Mutating a nanobody against a 5'-deoxynucleotidase

The target is a 5'-deoxynucleotidase from Bacteria candidate phyla: MPDIDWEKIVKFVSEIYMLKRNRHEGFRLAGVEHPDSLADHITIAAQLAYIIGELEGLDGKTCATMVIFHDNGEVRTTDQHKVAARYIDKDKAEHQALTDQMDFLPPAIRTKIIDLYDQCENHSSPEGIVAKDADWLEAALQAKIYSEQGYQNLETWVQNVSQSLKTKSAKKLLAQIKVMDNFTTVWWKGLNISREEVYGK

The starting nanobody, numbered sequentially along its chain: QVQLVESGGGLVQAGDSLRLSCAASGRTESNLVMGWFRQAPGKERERVASIDVESGITDYADSVKGRFTISRDNAKRTLYLQMNTLKPEDTAVYYCAAVDDLQNMYWGQGTQVTVSS

Predicted complex (target, then binder):
Amino acid sequence: MPDIDWEKIVKFVSEIYMLKRNRHEGFRLAGVEHPDSLADHITIAAQLAYIIGELEGLDGKTCATMVIFHDNGEVRTTDQHKVAARYIDKDKAEHQALTDQMDFLPPAIRTKIIDLYDQCENHSSPEGIVAKDADWLEAALQAKIYSEQGYQNLETWVQNVSQSLKTKSAKKLLAQIKVMDNFTTVWWKGLNISREEVYGK
Amino acid sequence: QVQLVESGGGLVQAGDSLRLSCAASGRTESNLVMGWFRQAPGKERERVASIDVESGITDYADSVKGRFTISRDNAKRTLYLQMNTLKPEDTAVYYCAAVDDLQNMYWGQGTQVTVSS
């Protein structure tokens, strides 16, 4: 077995904590002052990738893992919103940042993560297509939450992003949400949580 | 790409029934979900019922469950809302809506339902 350079693994682990600090910058274009972190986004998007992957008859574990690592380059580049992307080669910078970051990991692990990243970013497998849909869908749903909180500039932006969806399951999920009154509260509104039910009076 | 035209509204008394129709034209084959919404004066538009176009699974607002039924005919170009046991609080403009596979949302112009006590 190859020797493990534990100091490099510690450097990798220390670095990925930046996912909790770096922001989902696209929402700043819509006027959101304190947008969610990349880690917030990734956590929900990975669960969506698992669910959509299984609904599509694919390996949901693979789909979720692609999402888990898909923003790792943005640790070093930050999330570059579409205006910034006019002035830099965002995709090349993010791929280079990911590749450099993966040098901290053992070669076998490095190779696997880069392969997952490439499939997601290039839509080069059915699982990669699901992973990208989950990424886009999470952004659209987060934007819907912000809109329901009172932000006014998100609906055309959300519509444009949601039109990029490719899988039947992601499209059906979003279409169902669009015919509901309020996405933020739908999970608990209508539960019988009156004072009497909760406290027994 | 999709045009929706409602009909069947009118003035009725509490306890009466009405059937609303929504004629759909254009590229209706790509619709994923259809529904009925309503808006009373001074209030926000609210969902009444929805139907998944492929599976036929329906959902209803709590306020209309057991009284209203959403359905589509076999031609799949007309959406219905059967409204039974109408109440004055059902008074509203009723709108047909559809969401297509590109996530565009289409609205009809609305039909007035007025329920007098």

All structures and binding effects described here are computed, and none has been measured.

What does V33I/D101L/L102V, in the nanobody's CDR1 and CDR3, do?

Result: Computed binding falls sharply, so the starting sequence remains the working design. Originally V33 rests against target A175 and V179, D101 grazes target K171, and the L102 backbone hydrogen-bonds to target Q159 and Q163. The model cannot place the mutant reliably, leaving the cause unknown.

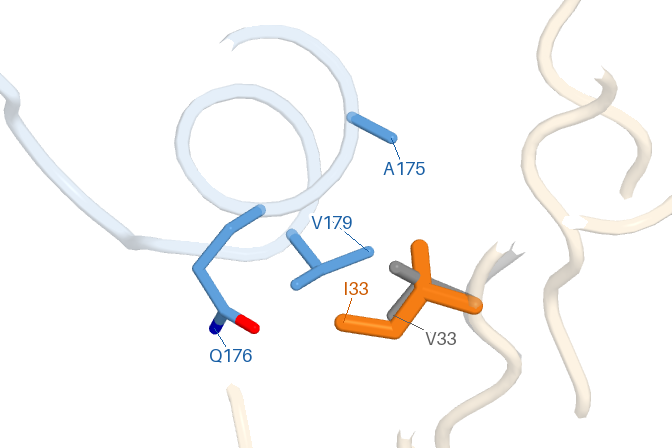
V33I near target A175, Q176 and V179, with the old side chain gray, the new one orange and target residues blue. Only one of the repeated predictions is pictured each time, with dashes for its possible hydrogen bonds; the discussion ignores those that don't recur across predictions.

What about E54S in CDR2 with V99F/D101N in CDR3?

Result: The calculation strongly disfavors this design and finds no dependable pose. Serine cannot replace the salt bridges from E54 to target K168 and K172, and phenylalanine may be too bulky where V99 meets target A175 and K178.

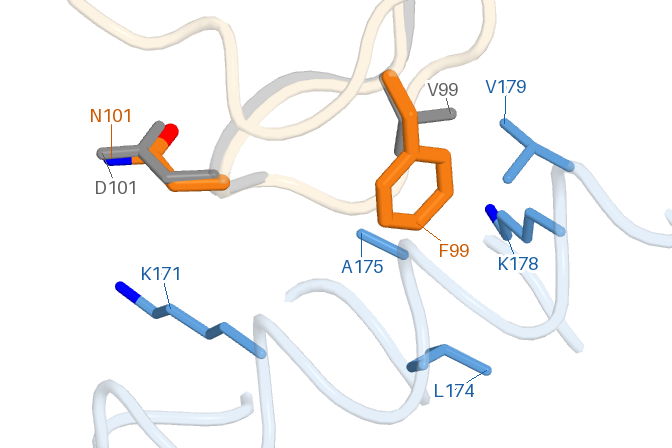
V99F/D101N laid onto the earlier pose, with target K171, L174, A175, K178 and V179.

How does S50N/L102T, in CDR2 and CDR3, compare?

Result: Computed binding goes up, and this becomes the working design. S50 only brushed target Q176 and V179, whereas the longer asparagine hydrogen-bonds to Q176 and lies against V179. T102 retains little of leucine's contact with target Q159 and Q163, so N50 is the likelier source of the gain, though it is not tested alone.

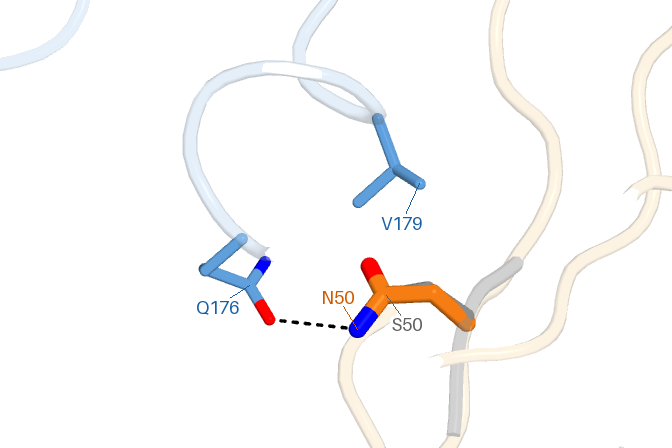
S50N beside target Q176 and V179.

What follows from V33I/N50W/Q103Y, which enlarges a side chain in each CDR?

Result: The predicted effect is negative. I33 trades target V179 for Q176, and W50 loses the hydrogen bond to Q176. Y103 spreads onto target V158 and Q159 but gives up glutamine's hydrogen bonds to the target backbone at K171 and A175. The added packing apparently does not repay the lost polar contacts.

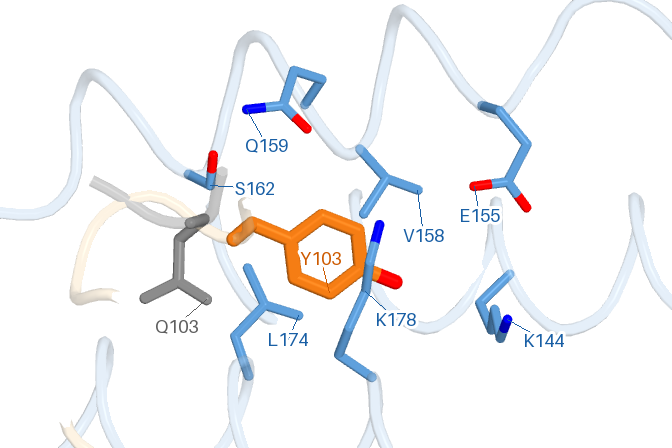
Q103Y among target K144, E155, V158, Q159, S162, L174 and K178.

What happens with N50Q/E54P in CDR2 and D101Y in CDR3?

Result: By the model, this design is much less likely to bind, and its pose is uncertain. Proline removes the charge that paired with target K168 and K172 and restricts the loop's backbone, while glutamine may be too long to keep the N50 bond to target Q176.

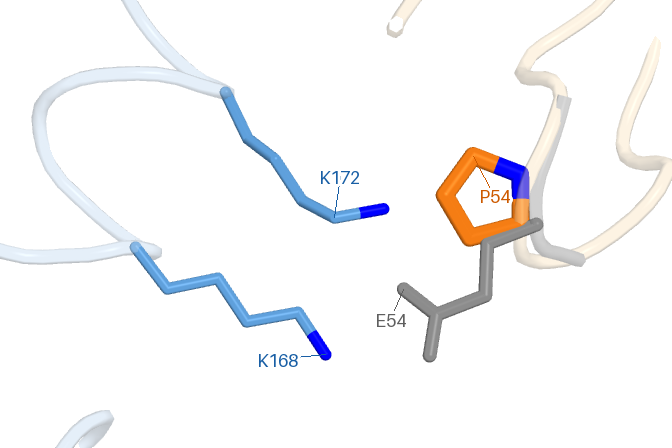
E54P laid onto the earlier pose, with target K168 and K172.

How does the model respond to D52M/S55D in CDR2 and Q103N in CDR3?

Result: The calculation favors this set, which is carried into the working design. M52 replaces a salt bridge to target K172 with packing, plausibly along the lysine's hydrocarbon stem, and D55 puts a negative charge just within reach of it. N103 loses the hydrogen bonds to target K171 and A175, but stays against S162 and L174, keeps its backbone bond to K178 and now also packs there. The backbone of binder T102 gains a bond to target S162. Credit cannot be divided among the mutations.

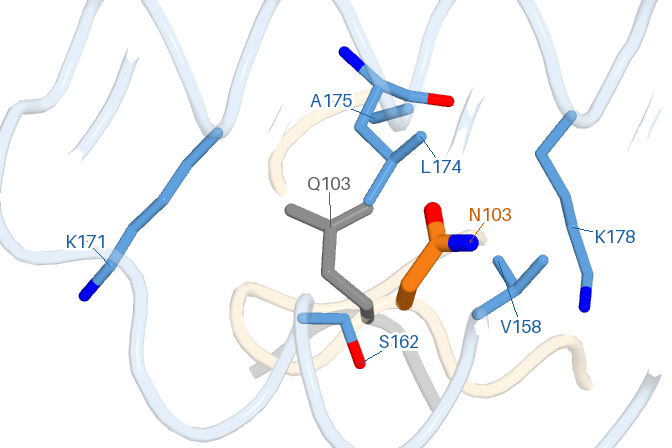
Q103N with target V158, S162, K171, L174, A175 and K178.

What does V99I/N103S do to CDR3?

Result: Computed binding drops steeply. I99 adds target V179 to the contacts valine made with A175 and K178. S103 keeps the backbone bond to target K178 but no longer packs against S162, L174 or K178, and binder M105 also leaves K178. Serine may be too small to fill this spot.

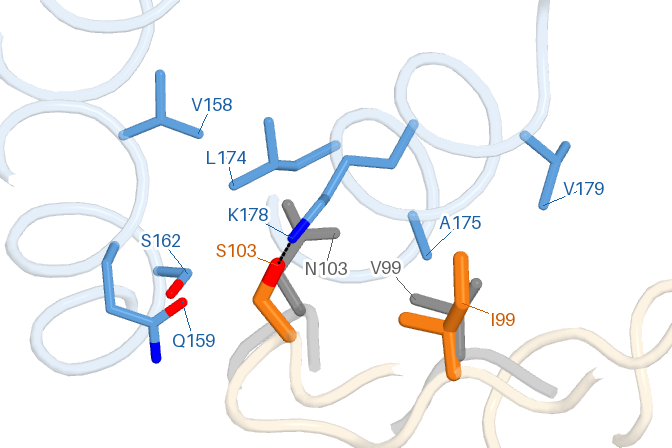
V99I/N103S with target V158, Q159, S162, L174, A175, K178 and V179.

How does V33G/D55Y/D101S, spanning the three CDRs, fare?

Result: The predicted effect is strongly negative, with no trustworthy pose to inspect. D55 and D101 had only glancing contacts, but glycine removes the side chain that covered target A175 and V179, which may leave a hydrophobic gap.

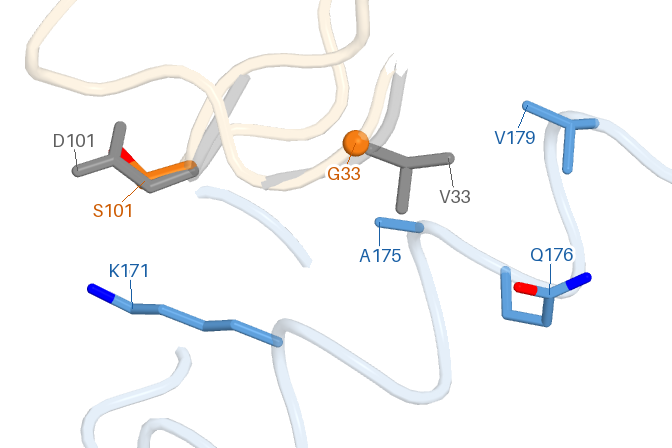
V33G/D101S laid onto the earlier pose, with target K171, A175, Q176 and V179.

What if N50S/M52D restores two starting CDR2 residues while T102P alters CDR3?

Result: The model rates binding far less likely. D52 regains its salt bridge to target K172, and binder D101 forms one with K171. However, S50 loses the bond to target Q176, and P102, which has no backbone amide hydrogen, loses threonine's backbone bonds to target Q159 and S162. Binder E46 also comes near the like-charged target D181. Together these costs seem to outweigh the salt bridges.

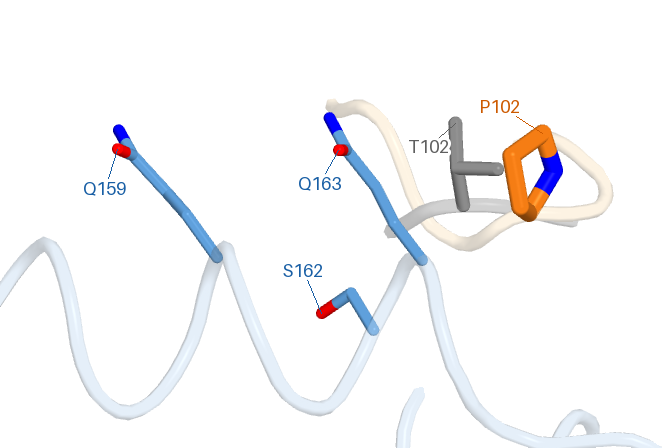
T102P beside target Q159, S162 and Q163.

What comes of L32H in CDR1 with V99I in CDR3?

Result: Computed binding goes down a long way, and the complex cannot be modelled with confidence. L32 lay against target K171 and A175, a surface that may suit a polar histidine poorly. V99I also appeared in an earlier disfavored design, so either mutation could be responsible.

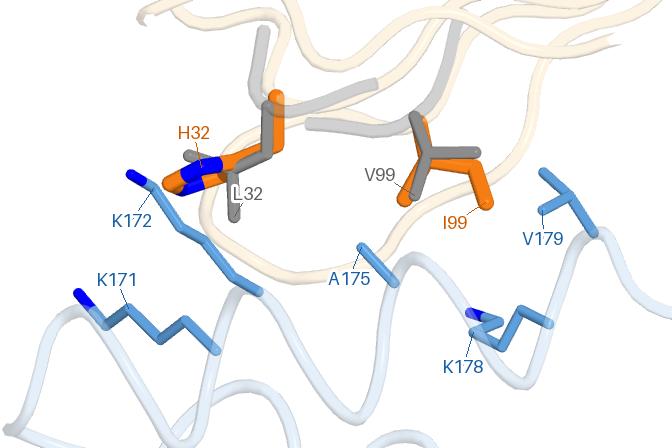
L32H/V99I with target K171, K172, A175, K178 and V179.

What is the effect of L32I/V33L in CDR1 and E54D in CDR2?

Result: This design is more likely to bind, by the model, and becomes the working design. I32 shifts from target K171 to K172 while staying on A175, and L33 adds target Q176 to A175 and V179. The shorter D54 lets go of target K168 but keeps its salt bridge to K172. Binder D55 now pairs with K172 too, and M52 reaches Q176. A closer fit around this stretch of helix may explain the gain.

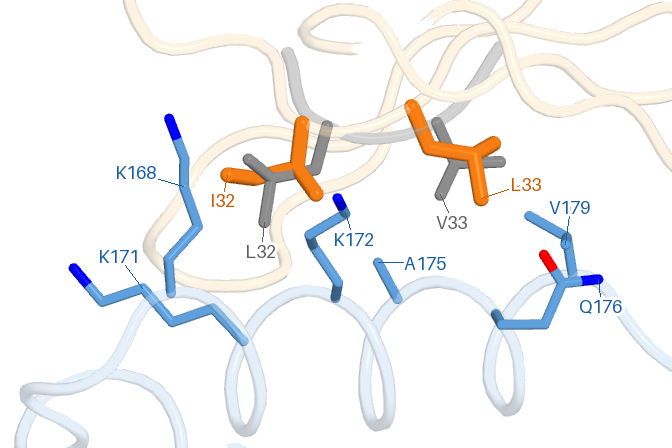
L32I/V33L with target K168, K171, K172, A175, Q176 and V179.

Where does M52Q/M105E, in CDR2 and CDR3, lead?

Result: It is heavily disfavored by the calculation. Q52 stays against target K172 and turns methionine's packing on Q176 into a hydrogen bond. E105 touches target K178, as methionine did, without forming a salt bridge, and binder I32 slips off K172. These modest changes hardly explain so large a loss, though polar groups may be costly where methionines packed.

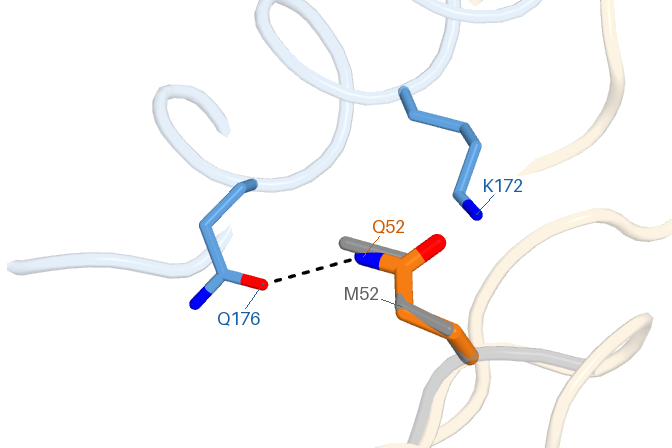
M52Q beside target K172 and Q176.

And if M52Q comes instead with D54E in CDR2 and D101E in CDR3?

Result: Computed binding goes down. Q52 again hydrogen-bonds to target Q176, E54 recovers the salt bridge to target K168, and E101 forms one with K171. Binder I32 again loses K172, hinting that M52Q disturbs packing there. The added salt bridges are probably exposed to water and worth little.

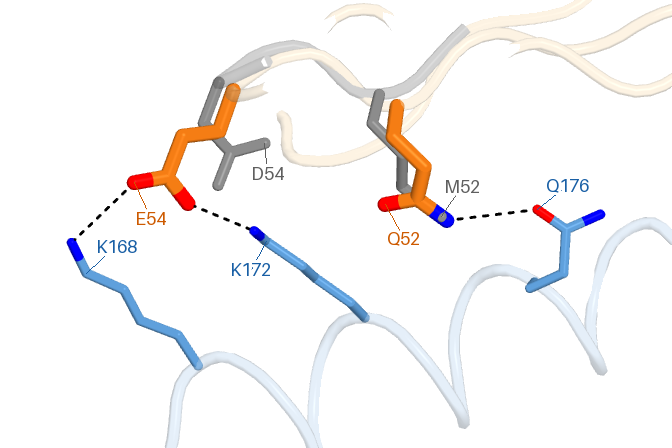
M52Q/D54E with target K168, K172 and Q176.

What does D54Y in CDR2 do alongside T102N/N103D in CDR3?

Result: The predicted effect is large and negative. Y54 gives up the salt bridge to target K172 and makes no lasting contact. N102 hydrogen-bonds to target Q163 but lacks threonine's backbone bonds to Q159 and S162. D103 gains a salt bridge to target K178 yet moves from L174 toward V158 and Q159, suggesting that the loop sits less well.

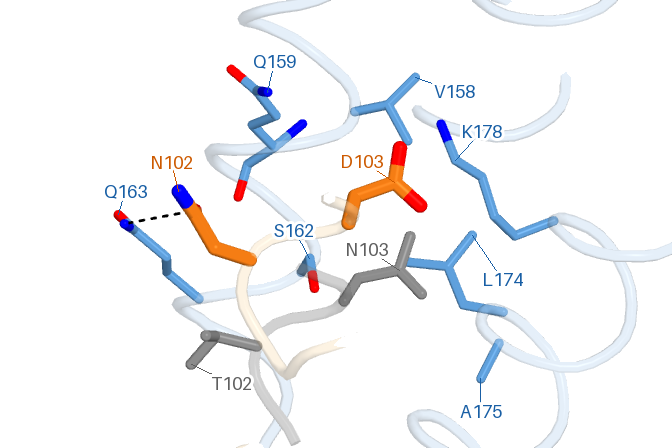
T102N/N103D with target V158, Q159, S162, Q163, L174, A175 and K178.

What happens when N50G/D101G/N103A shortens side chains in CDR2 and CDR3?

Result: Computed binding declines sharply. G50 loses the hydrogen bond to target Q176, and A103 keeps only target L174, losing S162 and K178. G101 grazes the target much as aspartate did, so the two lost asparagines are the likelier cause.

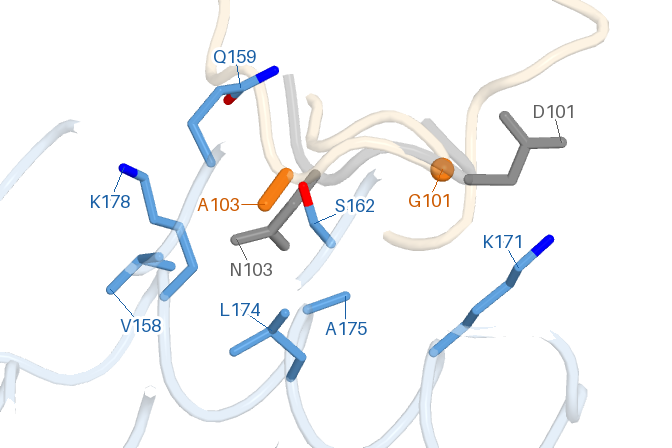
D101G/N103A with target V158, Q159, S162, K171, L174, A175 and K178.

The best design overall carries L32I/V33L/S50N/D52M/E54D/S55D/L102T/Q103N. It is predicted to be far more likely to bind than the start, with a confidently modelled interface.

Its sequence: QVQLVESGGGLVQAGDSLRLSCAASGRTESNILMGWFRQAPGKERERVANIMVDDGITDYADSVKGRFTISRDNAKRTLYLQMNTLKPEDTAVYYCAAVDDTNNMYWGQGTQVTVSS

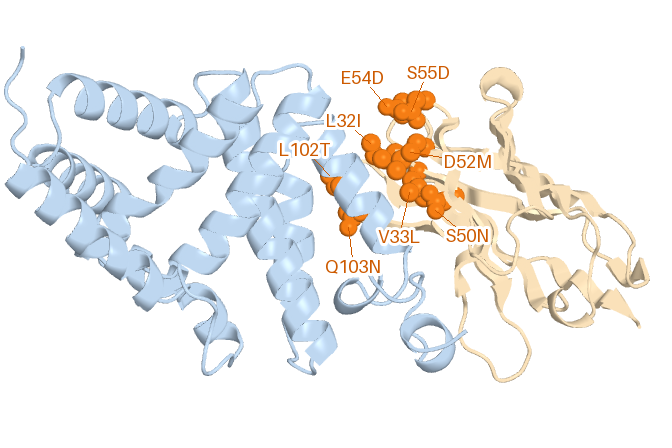
The final complex, with the target pale blue, the nanobody pale orange and side chains that differ from the start as orange spheres.

What does this target want from a binder? The predictions favor medium-sized hydrophobic side chains over the helical patch around target A175 and V179: binder I32, L33 and V99, supported by framework F37 and R47 against V179. In CDR2 they favor asparagine at 50 to hydrogen-bond with target Q176, methionine at 52 to pack on K172 and Q176, and aspartates at 54 and 55 to pair with K172.

In CDR3 they favor T102, whose backbone bonds to target Q159 and S162, and a mid-sized, neutral N103 against target S162, L174 and K178. Binder N104 bonds to Q159, and M105 rests on K178.

The predictions weigh against glycine at binder positions 33 or 50, proline at 54 or 102, new aromatic side chains, a larger residue at 99, a smaller one than asparagine at 103, and polar replacements for M52 or M105. Extra salt bridges do not rescue designs that lose packing or hydrogen bonds. Every design altering D101 is also disfavored, although its slight contacts do not explain why. Because mutations always come in groups, these preferences are inferences from combinations.